Client: What is the target, and where does the binder sit?

Consultant: It is a bacterial L-dopachrome isomerase. A nanobody covers a patch of helices and loops that brings together the target's two ends. All structures and binding effects here are computed, not measured.

Client: These are the sequences, each numbered sequentially, with no antibody scheme.

Target: MPMLNLKCTKEIPAELLPELSGLIAGGIGKPEQYVMVVAEKATIMMAGIEGDAAFAEVKSLGGLNAAVNRSISENLCELLHMKLDIPPERIYINFESLERDHWGWNGSTFS

Starting nanobody: QVQLVESGGGLVQAGGSLRLSCAASGSIEGILYMGWYRQAPGKQRELVAAILRDGSIEYADSVKGRFTLSRDNAKNTVYLQMNSLKPEDTAVYYCNVDAKEEYWGQGTQVTVSS

Predicted structure:
């Protein structure tokens, strides 16, 4: 059950959401029907400088490891650079595996 | 401990068919999805087909129209019917059940010769 939470200095156009969803589903290797993408516009300072930047959190119930995380970092940075002109060096991505009893859905947890 | 047992792999000529089976050794509670993954040498494991909790089925684009996933609830078994096989379908195929825990089969080799 993957999730992408994306904060970006640029407005995320609606047509980019399907690309983000597919990138996360394919990168983690889970059914896209269980993927959530959240996108927000934000003011970001990095290295004491305001400017084009992004912060992403990738959370999942399994499917994360060093190779997967590197691949998602490469593909997400390329997508944001190509579509929104955000420099890859101004993109931070956190990856977090969650336990099933720490993920709520439909009035319960996934445990 | 529940185990997944796969069968049906093998060597087949391009254009041929294979049927993969995956049987669970016991009951699995809280199934979110179940189906098949594959991994070719040097590639990441990819989802081939999954049946979700609501009964809907998701297929990888590369196999749509050629592969059919089905489930026998009475036997806790999933089947992958693979038709019109291509050399690029060559991979180890893994049965997977994502539930309270994550379950994986041992993998079965599918080799499609041209």
């Amino acid at each position: 059950m993957p999730m992408l939470n994306l904060k970006c200095t640029k407005e995320i156009p609606a047509e980019l959401l399907p690309e983000l969803s597919g990138l996360i589903a394919g990168g983690i290797g889970k059914p896209e029907q269980y993927v959530m993408v959240v996108a927000e516009k934000a003011t970001i300072m990095m290295a004491g400088i305001e400017g084009d930047a992004a912060f992403a959190e990738v959370k999942s119930l399994g499917g994360l490891n060093a190779a997967v995380n590197r691949s998602i970092s490469e593909n997400l940075c390329e997508l944001l650079h190509m579509k929104l002109d955000i420099p890859p060096e101004r993109i931070y991505i956190n990856f977090e595996s969650l336990e099933r009893d720490h993920w709520g859905w439909n009035g319960s947890t996934f445990s | 401990q529940v185990q997944l047992v796969e069968s049906g792999g093998g060597l087949v000529q391009a254009g041929g068919s294979l049927r993969l089976s995956c049987a669970a050794s016991g009951s699995i509670e809280g199934i979110l999805y179940m189906g098949w993954y594959r991994q070719a040498p040097g590639k990441q494991r990819e989802l081939v087909a999954a049946i979700l909790r609501d009964g809907s089925i998701e297929y990888a684009d590369s196999v749509k129209g050629r592969f059919t996933l089905s489930r026998d609830n009475a036997k806790n078994t999933v089947y992958l019917q693979m038709n019109s096989l291509k050399p690029e379908d060559t991979a180890v195929y893994y049965c997977n059940v994502d539930a309270k825990e994550e379950y994986w089969g041992q993998g079965t080799q599918v080799t499609v010769s041209s």

What holds them together?

Consultant: In CDR1, binder L32 rests on target M1 and F110, with a backbone hydrogen bond to Y34. Binder Y33 lies against target P31 and Y34 and hydrogen-bonds to K30. CDR2 covers target P31 through Q33, while D98 in CDR3 forms salt bridges with target K30 and R100. This design is our reference until a candidate beats it.

Client: With R53Y and E58R in CDR2, would the nanobody lose grip?

Consultant: Yes, its predicted grip loosens. Binder Y53 keeps the arginine's contact with target W105 and adds Y34. But E58 lay against target P31 and E32 and hydrogen-bonded to the E32 and Q33 backbone, whereas R58 only leans on Q33. Binder S56 also loses its bond to Q33, though Q44 gains one to target S71. The lost bonds may outweigh the gains, but the swaps can't be judged separately.

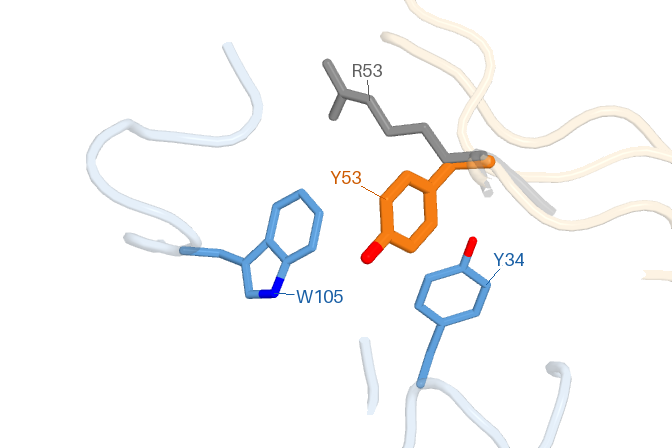
R53Y beside target Y34 and W105, with the old side chain gray, the new one orange and target residues blue. Throughout, dashed lines are the polar contacts of just the one model drawn; the description keeps to bonds found in a majority of the models.

Client: Any binding benefit from A50E in CDR2?

Consultant: None. It's a large predicted liability. The alanine just grazes target P31, and with glutamate no reliable binding arrangement emerges. A charge probably fits poorly between a nonpolar proline and the acidic target E32.

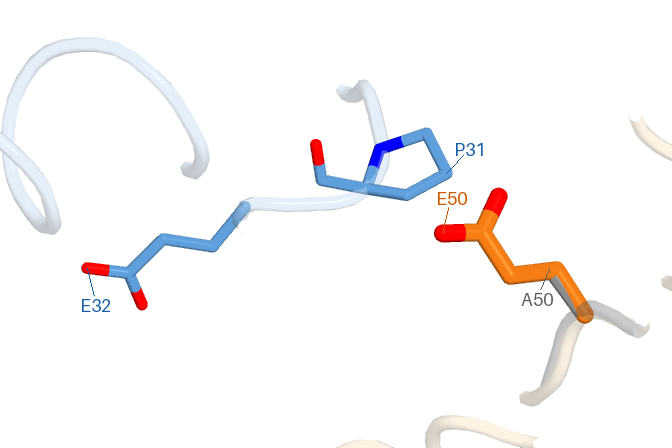
A50E laid onto the earlier design's pose, near target P31 and E32.

Client: How should L32I, Y33L, L52V and R53Y together rank?

Consultant: Far below the reference in predicted binding, with no dependable complex. Binder L52 normally covers target P31 and Q33. Shortening it while removing the Y33 ring may strip too much from around that proline, though any of the swaps could contribute.

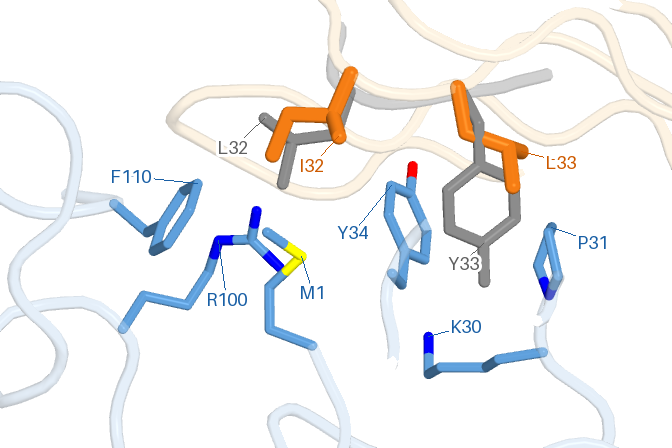
L32I and Y33L with target M1, K30, P31, Y34 and F110.

Client: Before I order L32A, Y33K, R53L and E101D together, do they hurt binding?

Consultant: Yes, predicted binding suffers badly, and the nanobody's placement becomes uncertain. Alanine offers target M1 and F110 less surface than leucine, and binder K33 would bring positive charge near target K30. Both are plausible causes, neither isolated.

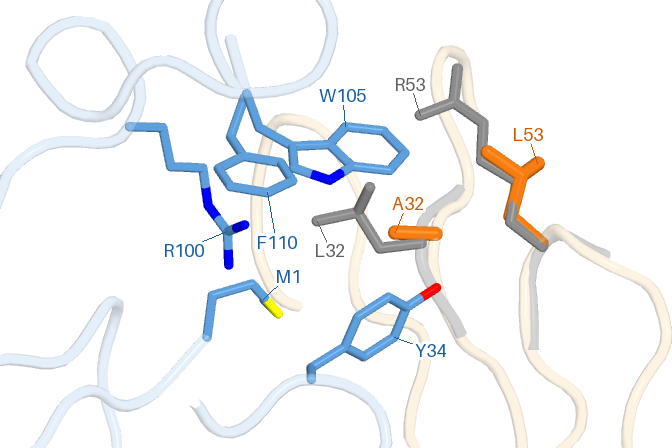
L32A and R53L overlaid on the earlier pose, near target M1, Y34, W105 and F110.

Client: Classify L32I, L52H, D98E and E101Y in combination: affinity-enhancing, affinity-reducing or neutral?

Consultant: Strongly affinity-reducing, as modelled. This candidate reshapes two leucines that pack against the target and lengthens the salt-bridging aspartate. Without a trustworthy structure, I can't say which matters.

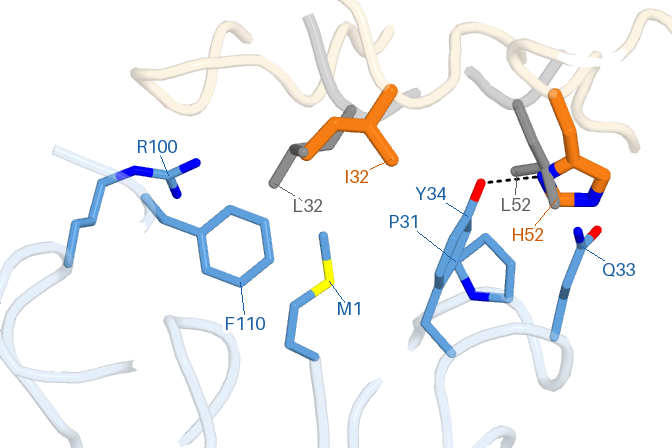
L32I and L52H among target M1, P31, Q33, Y34 and F110.

Client: Would Y33Q alone loosen the grip?

Consultant: Yes, the predicted grip loosens sharply, leaving no settled complex. Glutamine can still hydrogen-bond, but it lacks the flat face that tyrosine lays against target P31 and Y34. That suggests the ring is the valuable part.

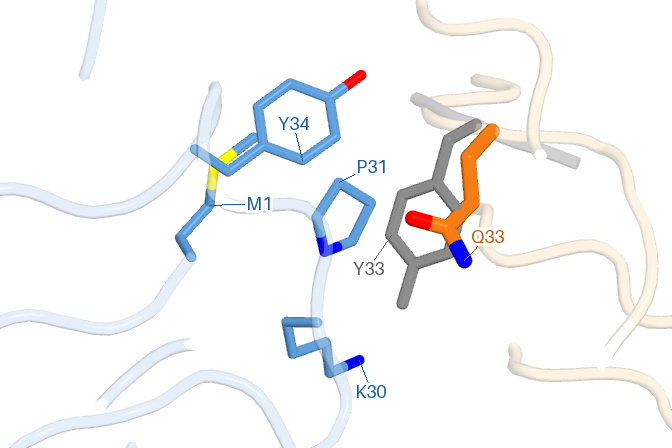
Y33Q beside target M1, K30, P31 and Y34.

Client: Any benefit from combining Y33V, L52N, R53W and A99R?

Consultant: None. They're a major liability in the prediction, with no credible fit. Binder position 33 loses its ring and position 52 turns polar, both beside target P31. A tryptophan where R53 met target W105 doesn't rescue the set.

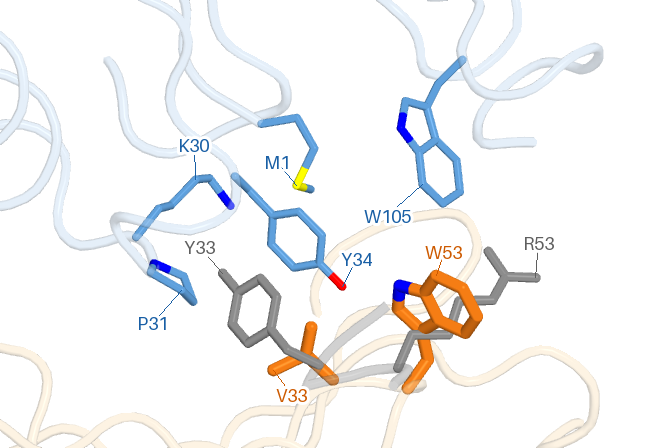
R53W and Y33V placed on the earlier pose, near target K30, P31, Y34 and W105.

Client: Where does D98L with E101P, both in CDR3, rank?

Consultant: Far below the reference, by prediction, and its position is unresolved. Leucine cannot replace the aspartate's salt bridges to target K30 and R100. Binder E101 only brushes R100, but proline could also distort the loop.

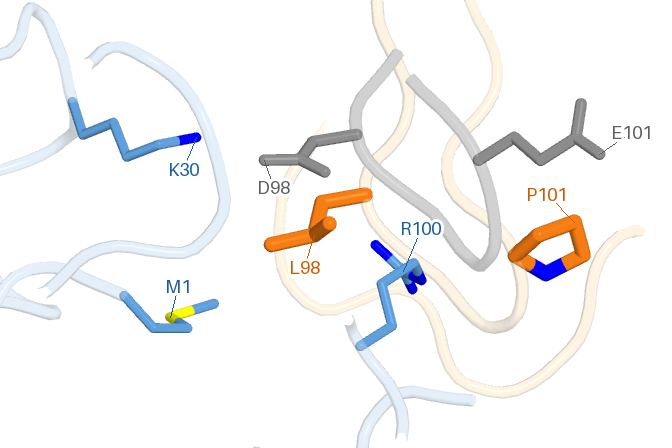
D98L and E101P near target M1, K30 and R100.

Client: Would ordering Y33N, S56N, D98S and K100R together cost me binding?

Consultant: Yes, a great deal is the expectation, and no convincing complex forms. The ring at binder 33 and the charge at 98 both go, so target K30 loses both of those partners. That is a likely cause, though unproven.

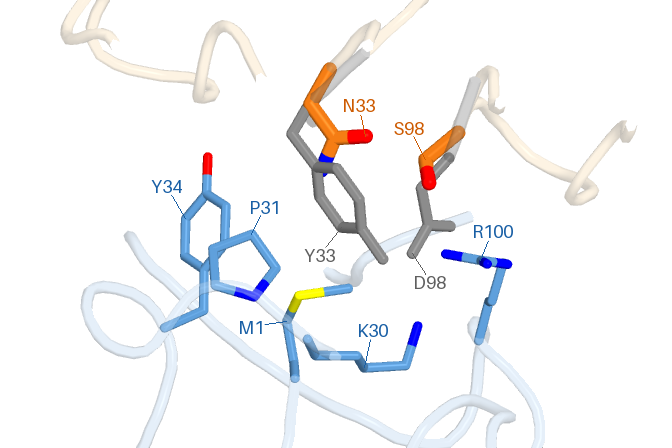
Y33N and D98S superimposed on the earlier pose, with target K30, P31, Y34 and R100.

Client: How do you classify D98L with A99Q?

Consultant: Affinity-reducing in the model, and its placement is doubtful. Binder A99 bonds to target R100 through its backbone, which glutamine could in principle preserve. The missing acid at 98 is therefore my main suspect.

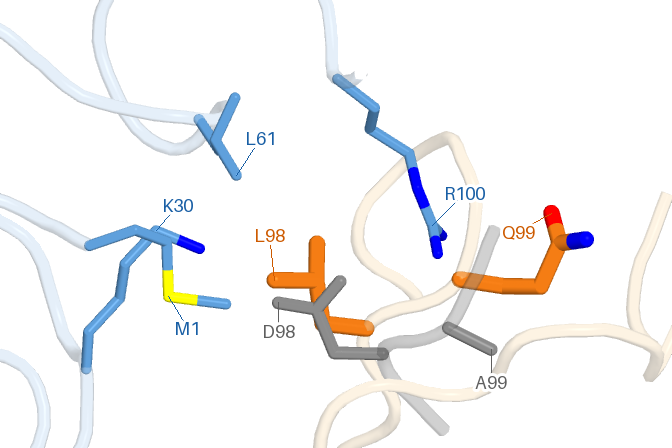
D98L and A99Q with target M1, K30, L61 and R100.

Client: Would Y33R cost the nanobody its grip?

Consultant: Yes, the computed grip weakens greatly, with no reliable docking. Arginine is large, but it replaces the aromatic ring against target P31 and Y34 with a positive charge near K30. Size alone seems insufficient.

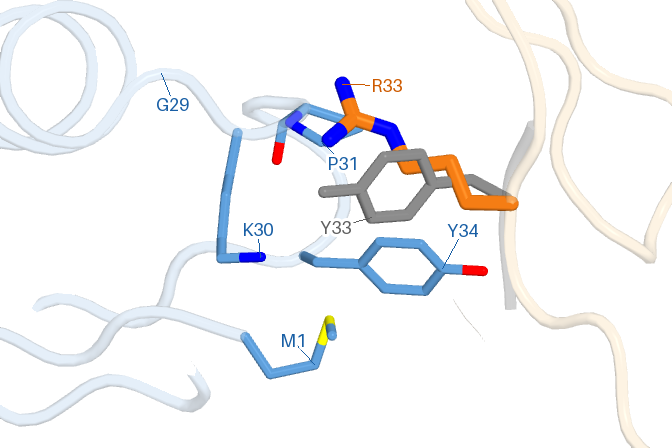
Y33R laid onto the earlier pose, beside target K30, P31 and Y34.

Client: Anything to gain from A99S and K100R?

Consultant: No predicted benefit, no harm. Binder S99 keeps the backbone bond to target R100, and the new arginine rests on target S111 as the lysine did. Neither contact seems to need the original side chain. The reference stands.

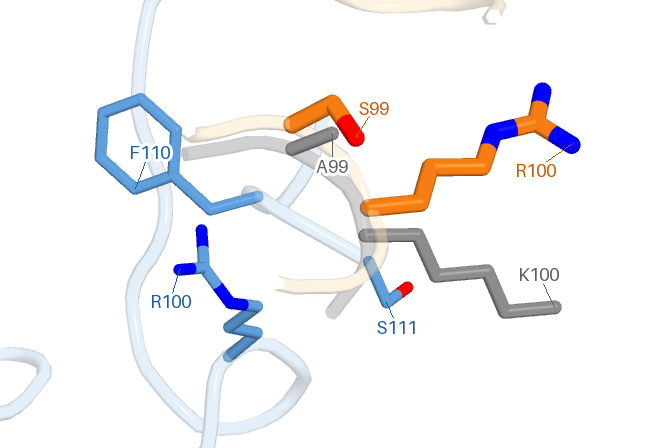
K100R and A99S next to target R100, F110 and S111.

Client: How should S56T with D98E rank?

Consultant: Above the reference in predicted binding, so both swaps carry forward. Binder E98 keeps the salt bridge to target R100, gives up the one to K30 and now packs against M1. T56 only skims target Q33, where serine made a hydrogen bond. The longer acid's reach may explain the gain, but it isn't isolated, and D98E also appeared in a set that fared badly.

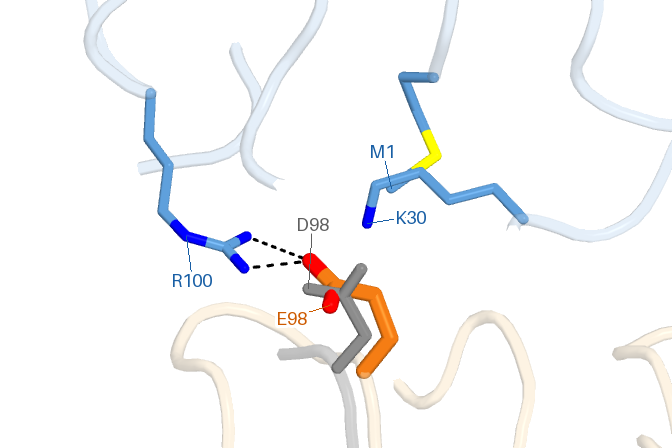
D98E with target M1, K30 and R100.

Client: Before L52E goes on my order sheet, does it hurt this new reference?

Consultant: Yes, modelled binding suffers severely, and no firm pose remains. The leucine covers target P31 and Q33. Glutamate would put a charge against the proline, probably shedding water with nothing to compensate.

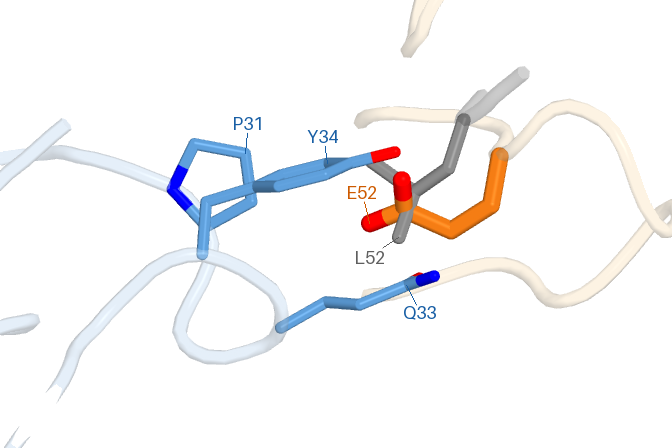
L52E beside target P31, Q33 and Y34.

Client: Classify E101G.

Consultant: Affinity-enhancing, by prediction, and it joins the reference. Binder position 101 makes only glancing contact with target R100 before and after, so the contacts don't explain the gain.

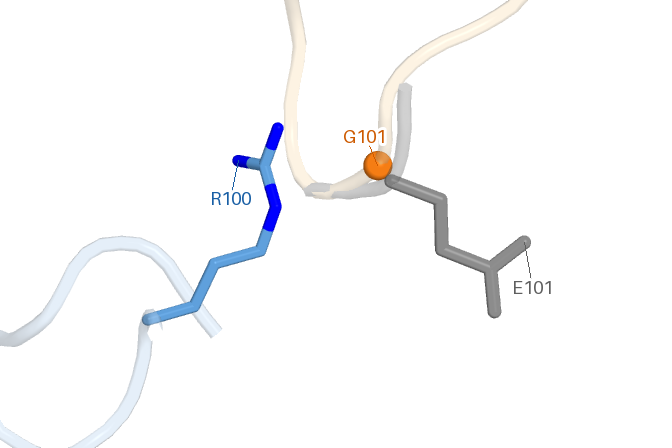
E101G near target R100.

Client: Would Y33W, M34R, A50V and R53Q together loosen the grip?

Consultant: No, the predicted grip tightens, and all are kept. Binder W33 loses tyrosine's hydrogen bond but spreads across target M1, K30, P31 and Y34. V50 presses on P31, which alanine only grazed. Binder R34, like the methionine, has no steady contact, and position 53 stays marginal.

Elsewhere, binder L52 gains target Y34 and K100 settles against S111, while L32 loses M1 and its backbone bond to Y34. Fuller packing around P31 is a plausible reason, but no single swap can take the credit.

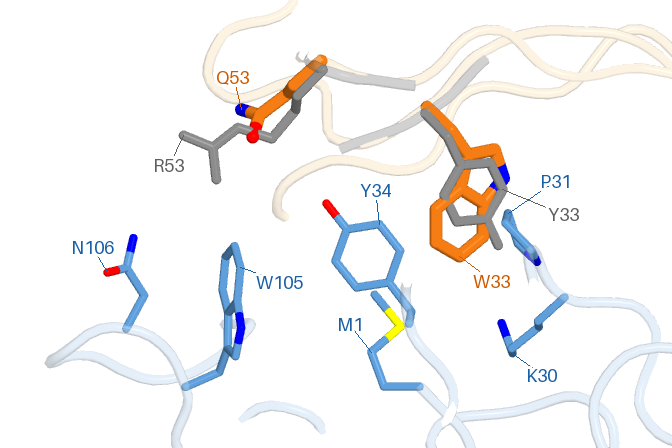
Y33W and R53Q with target M1, K30, P31, Y34 and W105.

Client: Which design comes out best?

Consultant: That one, carrying Y33W, M34R, A50V, R53Q, S56T, D98E and E101G. Its predicted binding is far better than the start's, and its interface is modelled with confidence.

Best design: QVQLVESGGGLVQAGGSLRLSCAASGSIEGILWRGWYRQAPGKQRELVAVILQDGTIEYADSVKGRFTLSRDNAKNTVYLQMNSLKPEDTAVYYCNVEAKGEYWGQGTQVTVSS

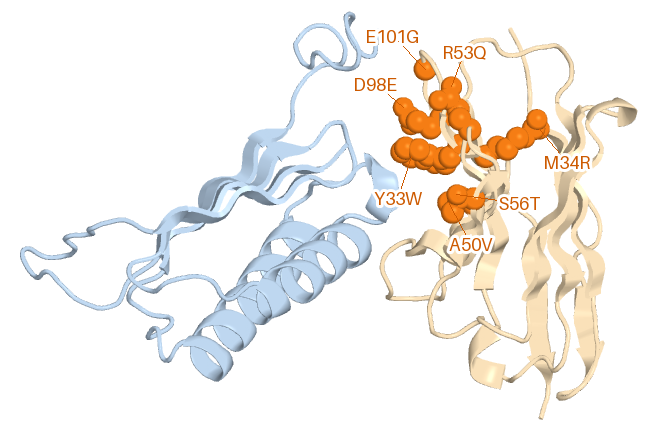
The whole final complex, with the target pale blue, the binder pale orange and side chains that differ from the start as orange spheres.

Client: So what does this target want from a binder?

Consultant: The predictions favor nonpolar cover around target P31: an aromatic ring at binder 33, a small hydrophobic residue at 50, and leucines at 47 and 52. Binder L32 extends that cover to target Y34, W105 and F110.

Around it, they favor polar partners: an acid at binder 98 for target R100, and E58 for the backbone of target E32 and Q33. In the best design, binder D54 also bonds to target Q33, and framework Y37 and Q44 to the backbone of target G29 and A67. Binder 99 and 100 tolerate conservative swaps, and 101 does better as glycine than glutamate.

They argue against glutamate at binder 50 or 52 and against losing the ring at 33. Removing the acid at 98 or reversing the charge at 58 also looks costly, though those swaps appear only alongside others.